The binder, a helical protein of 89 residues, covered a largely hydrophobic surface of myosin regulatory light chain cdc4, formed by helices and loops and bordered by charged side chains.

Target sequence: MSHDAEAKEAFALFDKRGAGSIPASSLGDVLRALGQNPTQKHVTELAAQAGNKDIDYQTFVNILNRPGGYDPAGTEDEFIRGFAVFDKDGTGYIGQGELKYVLTSLGEKLSDDEVDELLSGVPVTSEGTINYVQFVRQILAQ

Starting binder: SFNILLNRLMGFVSELISIFDPDELFEILKEAYEEIFGEKFDFKVGEPEFEEFFKLFVKYLDYLIQNGITDIEEVKEAAKKVAEEDKNQ

Backbone model:
């Protein structure tokens, strides 16, 4: 199936009024439905560049096909390197409280409930730590 | 909702990696900390002082992300600013 057909289908799902446009607030969701992983900050910038108004199909396609739009958000090694900064002894583990603090305090800050949901199936040691290498692998295997 | 949470986590890591190498940022903040506090940073994971530095580092990263700082001299100046603000409060 061509990428054009997928883009039209995804756009149409978010164009609830059938007006040929989607709300700027939906931009991130449509891009992610098509396999991109932009940060919320980048989505906000893209929406601002489009005028912070409803986005017609051609403008959406230009955004979708932007240079680097399909670049992976990160590789396993990049995620592990990011978390390893907090693991100075090189144990492979990070405190559950530290991980929650990072996720609620940085970038697109997750709520406490969102972090709890994300971590709900993740083994926590008796010392309150999480194997972040396995956490990253589990996330990326989805 | 899991896919939304996954995309937010991946967006967070992407922003972290796209600015600078995290190890480099940690060393920059450590140097600023030593200059501002007048003491050598040699705390280990698990020590209370390391936990306080960990929180400072997260604040520093968030400052860089929110302000879109990509210039190395601004990165170094931000580390001093964040460390000075922490020392005063």
């Amino acid at each position: 199936m061509s990428h054009d057909a997928e883009a039209k289908e995804a756009f149409a799902l978010f164009d609830k009024r059938g007006a040929g446009s989607i709300p700027a607030s939906s931009l991130g969701d449509v891009l992610r439905a098509l396999g991109q992983n932009p940060t919320q900050k980048h989505v906000t910038e893209l929406a601002a560049q489009a005028g912070n108004k409803d986005i017609d199909y051609q403008t959406f396609v230009n955004i979708l096909n932007r240079p680097g739009g399909y670049d992976p958000a990160g590789t396993e090694d990049e995620f592990i390197r990011g978390f390893a900064v907090f693991d100075k002894d090189g144990t492979g583990y990070i405190g559950q409280g530290e991980l929650k603090y990072v996720l609620t305090s940085l970038g697109e800050k997750l709520s406490d409930d969102e972090v709890d949901e994300l971590l709900s199936g993740v083994p926590v040691t008796s010392e309150g730590t999480i194997n972040y290498v396995q956490f990253v692998r589990q996330i990326l295997a989805q | 909702s899991f896919n939304i949470l996954l995309n937010r986590l991946m967006g967070f890591v992407s922003e972290l990696i796209s600015i600078f190498d995290p190890d480099e940022l940690f060393e920059i903040l450590k140097e600023a900390y030593e200059e501002i506090f007048g003491e050598k940073f040699d705390f280990k994971v698990g020590e209370p002082e390391f936990e306080e530095f960990f929180k400072l580092f997260v604040k520093y990263l968030d400052y860089l992300i929110q302000n879109g700082i990509t210039d190395i001299e601004e990165v170094k100046e931000a580390a001093k600013k964040v460390a000075e603000e922490d020392k005063n409060q």

The binder's first helix ran past target Phe79, Leu110 and Ile139, its second met Val85 and Lys88, and its third lay against Phe86, Tyr101 and Leu106. All structures and binding effects described here were computed, not measured.

## Candidate 1

Binder serine 14 went to arginine and phenylalanine 26 to tyrosine. Ser14, in helix 1, had hydrogen-bonded to the backbone of target Ala73; Phe26, in helix 2, had rested on target Lys88. The pair was flagged as probably tighter than the start, by prediction, and became the working design.

Arg14 lay against Ala73, while Tyr26 kept the Lys88 contact. Longer polar side chains may have suited the interface rim, but neither edit could be credited alone.

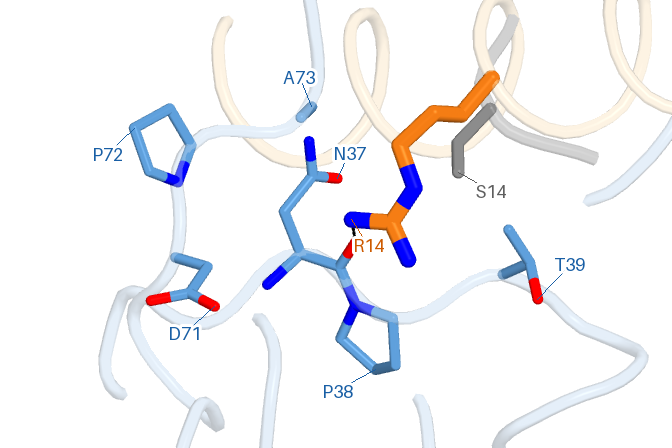
Serine 14 (gray) to arginine (orange), with target residues including Asp71, Pro72 and Ala73 in blue. The close-ups each come from a single predicted structure, whose polar contacts are dashed; the text counts only contacts that most of the models share.

## Candidate 2

In helix 3, aspartate 62 went to glutamate and glutamine 66 to tyrosine. Both had hydrogen-bonded to the backbone of target Gly107; Asp62 had also touched Leu106 and formed a salt bridge with Lys109. After these edits, the binder was predicted to hold on more loosely than the working design.

Glu62 kept only Leu106, and Tyr66 grazed target Asp29 and Gln40. Losing the polar links to this loop probably hurt. Both edits were dropped.

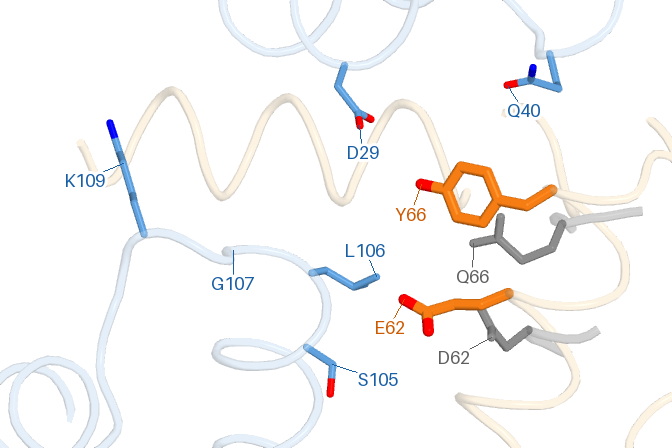
Aspartate 62 to glutamate and glutamine 66 to tyrosine, with target Leu106, Gly107 and Lys109.

## Candidate 3

Phenylalanine 50, a helix 3 residue that brushed target Glu98, went to tyrosine. Against the working design, predicted binding was equivalent.

Tyr50 only skimmed target Phe86, Lys88 and Glu98, so its hydroxyl apparently added little. Phenylalanine stayed.

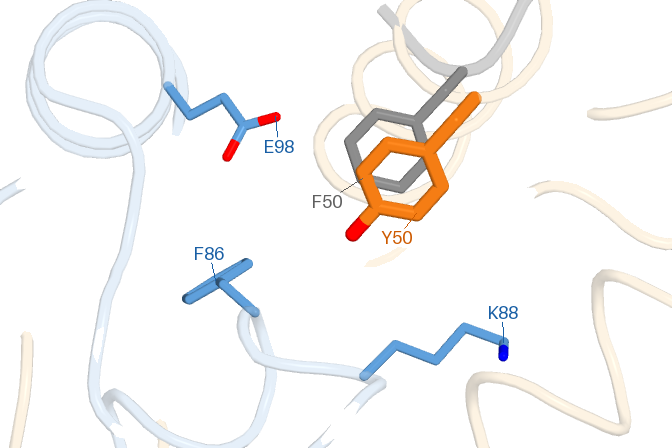
Phenylalanine 50 to tyrosine, near target Phe86, Lys88 and Glu98.

## Candidate 4

Lysine 55 in helix 3, which leaned on target Tyr101, went to glycine. The prediction flagged this as probably looser than the working design.

Gly55 hardly reached Tyr101. The likely costs were lost packing against the ring and a more flexible helix. Lysine was retained.

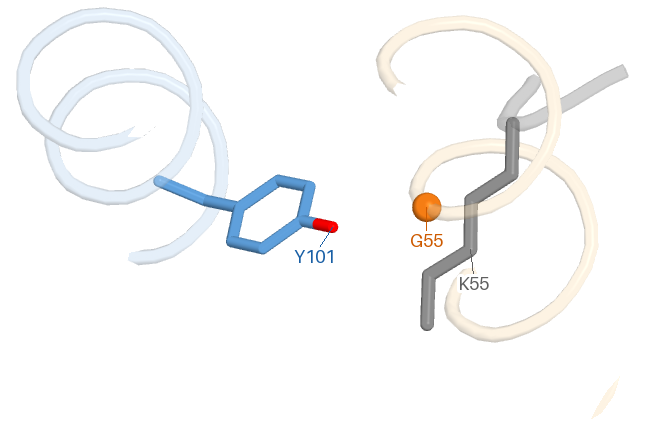
Lysine 55 to glycine, beside target Tyr101.

## Candidate 5

Arginine 8 in helix 1 went to lysine, and tyrosine 26 to serine. They had touched target Arg32 and Lys88, respectively. With both edits, the modelled hold was looser than the working design's.

Lys8 kept Arg32 and added target Glu108, Leu110 and a salt bridge to Glu114, but Ser26 had no lasting contact. Removing the ring from Lys88 may have outweighed those gains, though the edits were not separated. Neither was kept.

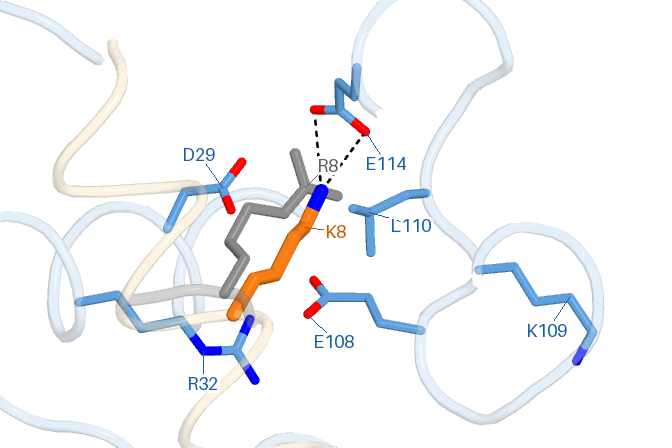
Arginine 8 to lysine, with target Arg32, Glu108, Leu110 and Glu114.

## Candidate 6

Valine 58 in helix 3, nestled among target Phe86, Tyr101 and Val102, went to tyrosine. Compared with the working design, computed binding was far weaker.

The binder could not be placed reliably, leaving its contacts unknown. A large ring plausibly overfilled a space suited to valine. The edit was discarded.

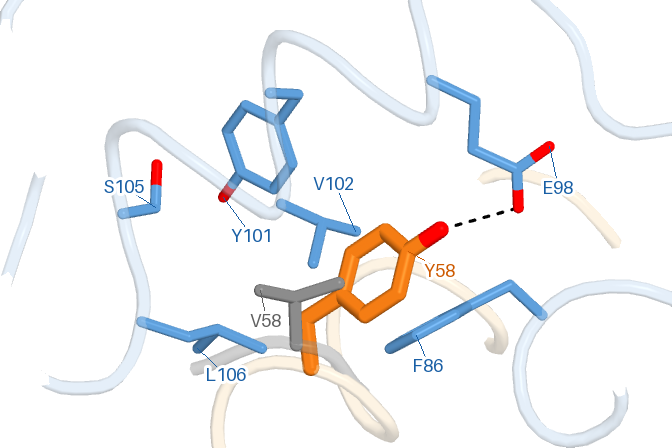
Valine 58 to tyrosine, with target Phe86, Tyr101 and Val102.

## Candidate 7

Phenylalanine 12 in helix 1, which had no consistent target contact in the working design, went to proline. This was flagged in the prediction as probably tighter, and was carried forward.

Pro12 also lacked a steady partner, but binder Leu6 gained target Phe79, and binder Val13 gained Leu106. Proline often bends helices and may have reseated this one; its own contacts did not explain the gain.

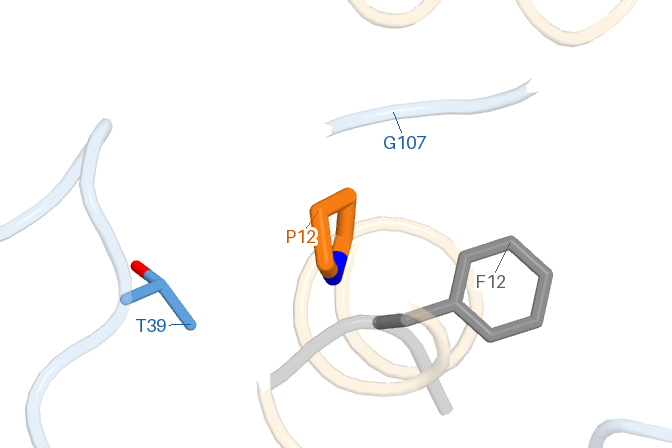
Phenylalanine 12 to proline, the old binder overlaid on the new pose, near target Thr39 and Gly107.

## Candidate 8

Asparagine 7 in helix 1, which touched target Phe79, went to tyrosine. Afterward, the binder was expected to hold on about as tightly as the working design.

Tyr7 kept Phe79 and reached target Asn37 and Ala73, loop contacts perhaps too peripheral to matter. Asparagine stayed.

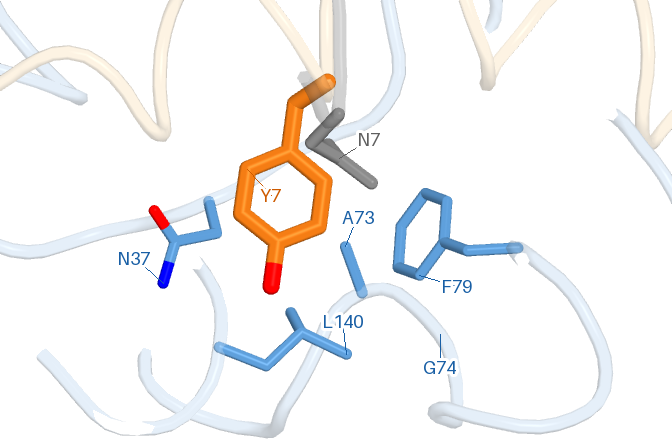
Asparagine 7 to tyrosine, with target Asn37, Ala73 and Phe79.

## Candidate 9

In helix 1, methionine 10 went to tryptophan and isoleucine 17 to phenylalanine. Met10 had sat against target Phe79, Gly82 and Phe83, and Ile17 against Val85. Versus the working design, the pair was predicted to be weaker.

Both rings kept those partners. Some contacts appeared elsewhere, but binder Leu5, Leu6 and Asn7 lost target Leu110, Phe83 and Phe79, respectively. The added bulk may have displaced the start of the helix. Both edits were dropped.

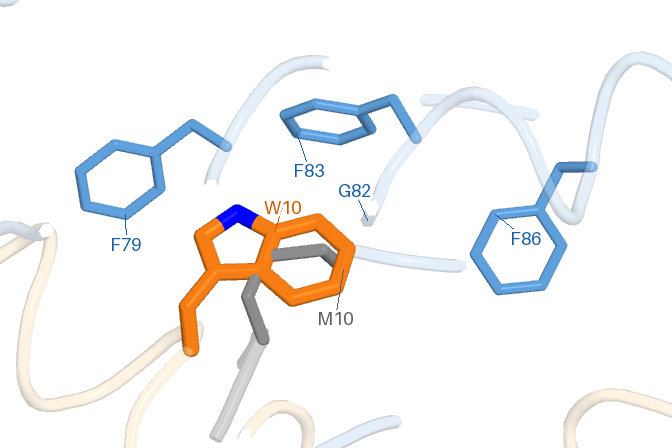
Methionine 10 to tryptophan, against target Phe79, Gly82 and Phe83.

## Candidate 10

Phenylalanine 2, at the start of helix 1, went to leucine. It had contacted target Glu117, Leu118, Ile139 and Gln142. Modelling flagged the edit as probably indistinguishable from the working design.

Leu2 reached the same residues, suggesting that an aromatic ring was unnecessary there. The edit was not adopted.

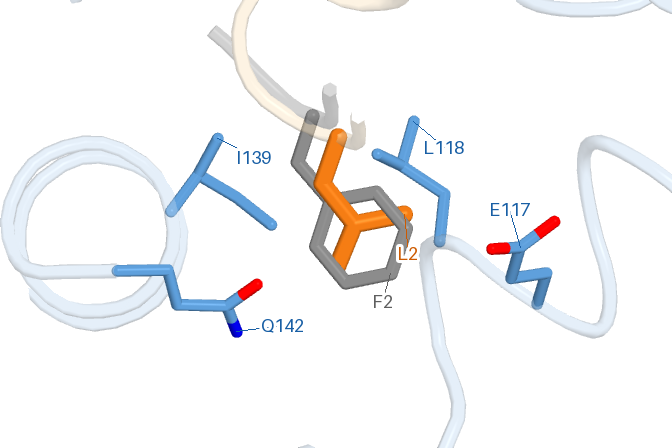
Phenylalanine 2 to leucine, among target Glu117, Leu118, Ile139 and Gln142.

## Candidate 11

Phenylalanine 2 to leucine was combined with lysine 55 to arginine. The old residues had covered the target's Leu118 patch and Tyr101, respectively. After both edits, the predicted hold about matched the working design's.

Leu2 kept the patch except Gln142, and Arg55 lay on Tyr101, probably packing much as lysine had. Neither was carried forward.

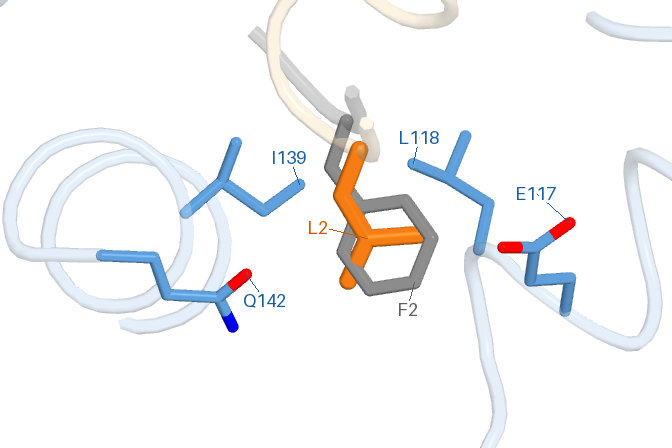
Phenylalanine 2 to leucine, with target Glu117, Leu118, Ile139 and Gln142.

## Candidate 12

Binder arginine 14, by now salt-bridged to target Glu78, went to tyrosine. Set against the working design, computed binding was equivalent.

Tyr14 still touched Glu78 without pairing charges, suggesting that the bridge contributed little net benefit. Arginine remained.

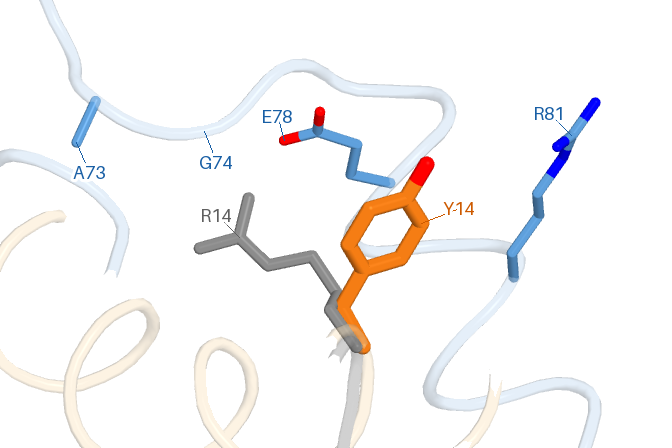
Arginine 14 to tyrosine, near target Glu78 and Arg81.

## Candidate 13

Leucine 9 in helix 1, which met target Leu103 and Leu106, went to valine. The prediction flagged this as probably far tighter than the working design, and it was kept.

Val9 retained both leucines and added target Leu110. Binder Arg8 gained Leu110 and a backbone-to-backbone hydrogen bond with target Glu108, while binder Leu5 reached Glu114. The shorter side chain probably let the helix settle closer to this loop.

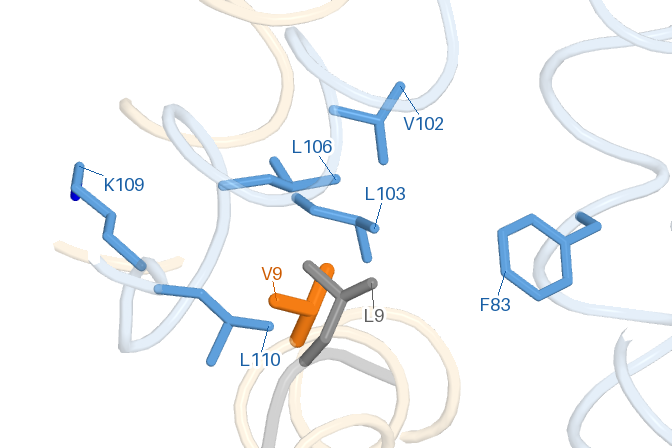
Leucine 9 to valine, among target Leu103, Leu106 and Leu110.

## Candidate 14

Binder lysine 55, still against target Tyr101, went to phenylalanine. After the edit, the modelled hold was about as tight as the working design's.

Phe55 also rested on Tyr101. With the glycine and arginine results, this suggested that reaching the ring mattered more than charge. Lysine stayed.

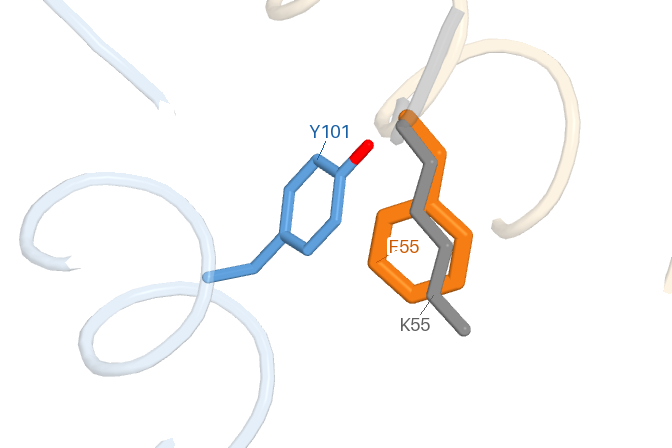
Lysine 55 to phenylalanine, beside target Tyr101.

## Candidate 15

Leucine 6 in helix 1, which touched target Phe79 and Phe83, went to phenylalanine. Relative to the working design, predicted binding was weaker.

Phe6 added target Phe135, Val136 and Ile139, while binder Asn7 lost Phe79. The wider reach may have reflected crowding more than fit. Leucine was retained.

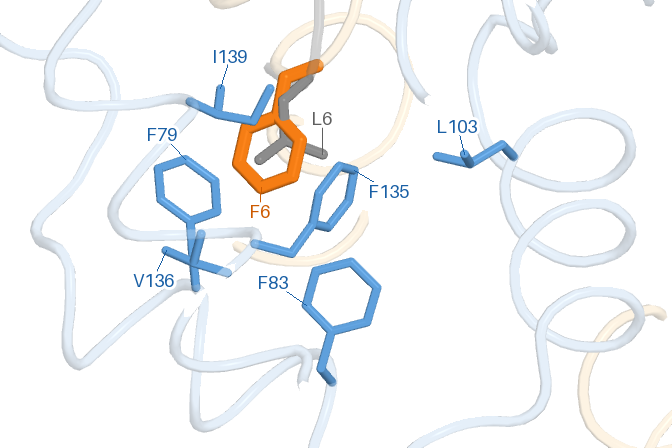
Leucine 6 to phenylalanine, with target Phe79, Phe83, Phe135 and Ile139.

## Candidate 16

Binder methionine 10 went to tryptophan, and proline 22 in helix 2 to glycine. Met10 had touched target Phe79, Gly82 and Phe83, and Pro22 had touched Val85. The pair was flagged by modelling as probably looser than the working design.

Trp10 added target Phe86, Val102 and a hydrogen bond to the Phe79 backbone, while Gly22 lost Val85. Tryptophan's bulk, glycine's lost packing or both could have been responsible. Neither edit was kept.

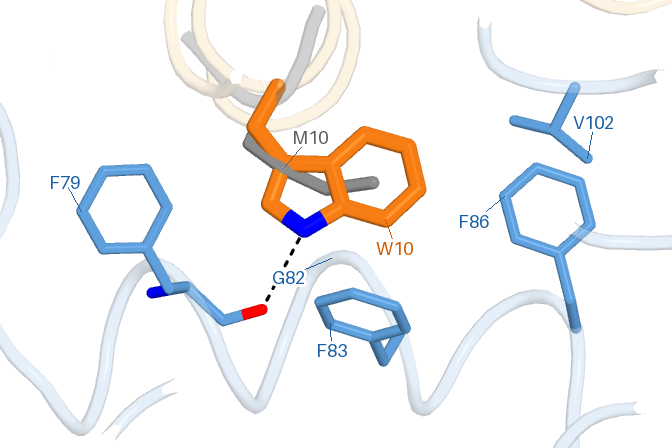
Methionine 10 to tryptophan, with target Phe79, Phe83, Phe86 and Val102.

## What the predictions favored

Candidate 13 was the best overall, predicted to bind far more tightly than the start. It carried serine 14 to arginine, phenylalanine 26 to tyrosine, phenylalanine 12 to proline and leucine 9 to valine.

Final binder: SFNILLNRVMGPVRELISIFDPDELYEILKEAYEEIFGEKFDFKVGEPEFEEFFKLFVKYLDYLIQNGITDIEEVKEAAKKVAEEDKNQ

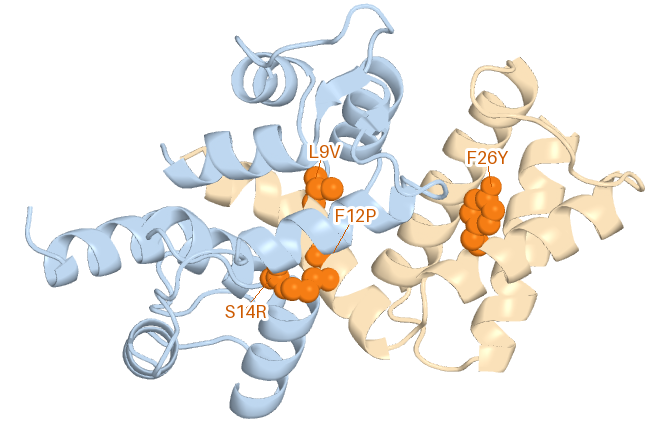
The final complex, target pale blue and binder pale orange, with side chains that differ from the start as orange spheres.

In this confidently modelled interface, the predictions favored moderately sized hydrophobic side chains at the center: binder Leu6 and Met10 on target Phe79 and Phe83, Val9 among the target's leucines, and Val58 between target Phe86 and Val102. Binder Phe54 and Phe57, never varied, also covered Phe86. Proline was preferred to phenylalanine at position 12.

At the rim, the favored design tied binder Arg8, Asp62 and Gln66 to the target's Gly107 to Lys109 loop through polar bonds, kept a ring at position 26 against target Lys88, and had enough side chain at 55 to reach target Tyr101. Positions 2, 7, 14 and 50 tolerated the alternatives tried.

The predictions argued most strongly against tyrosine at 58, and also against phenylalanine at 6 and glycine at 55. Paired edits cautioned, less specifically, against enlarging 10 and 17, trimming 22 or 26, and disturbing 62 and 66.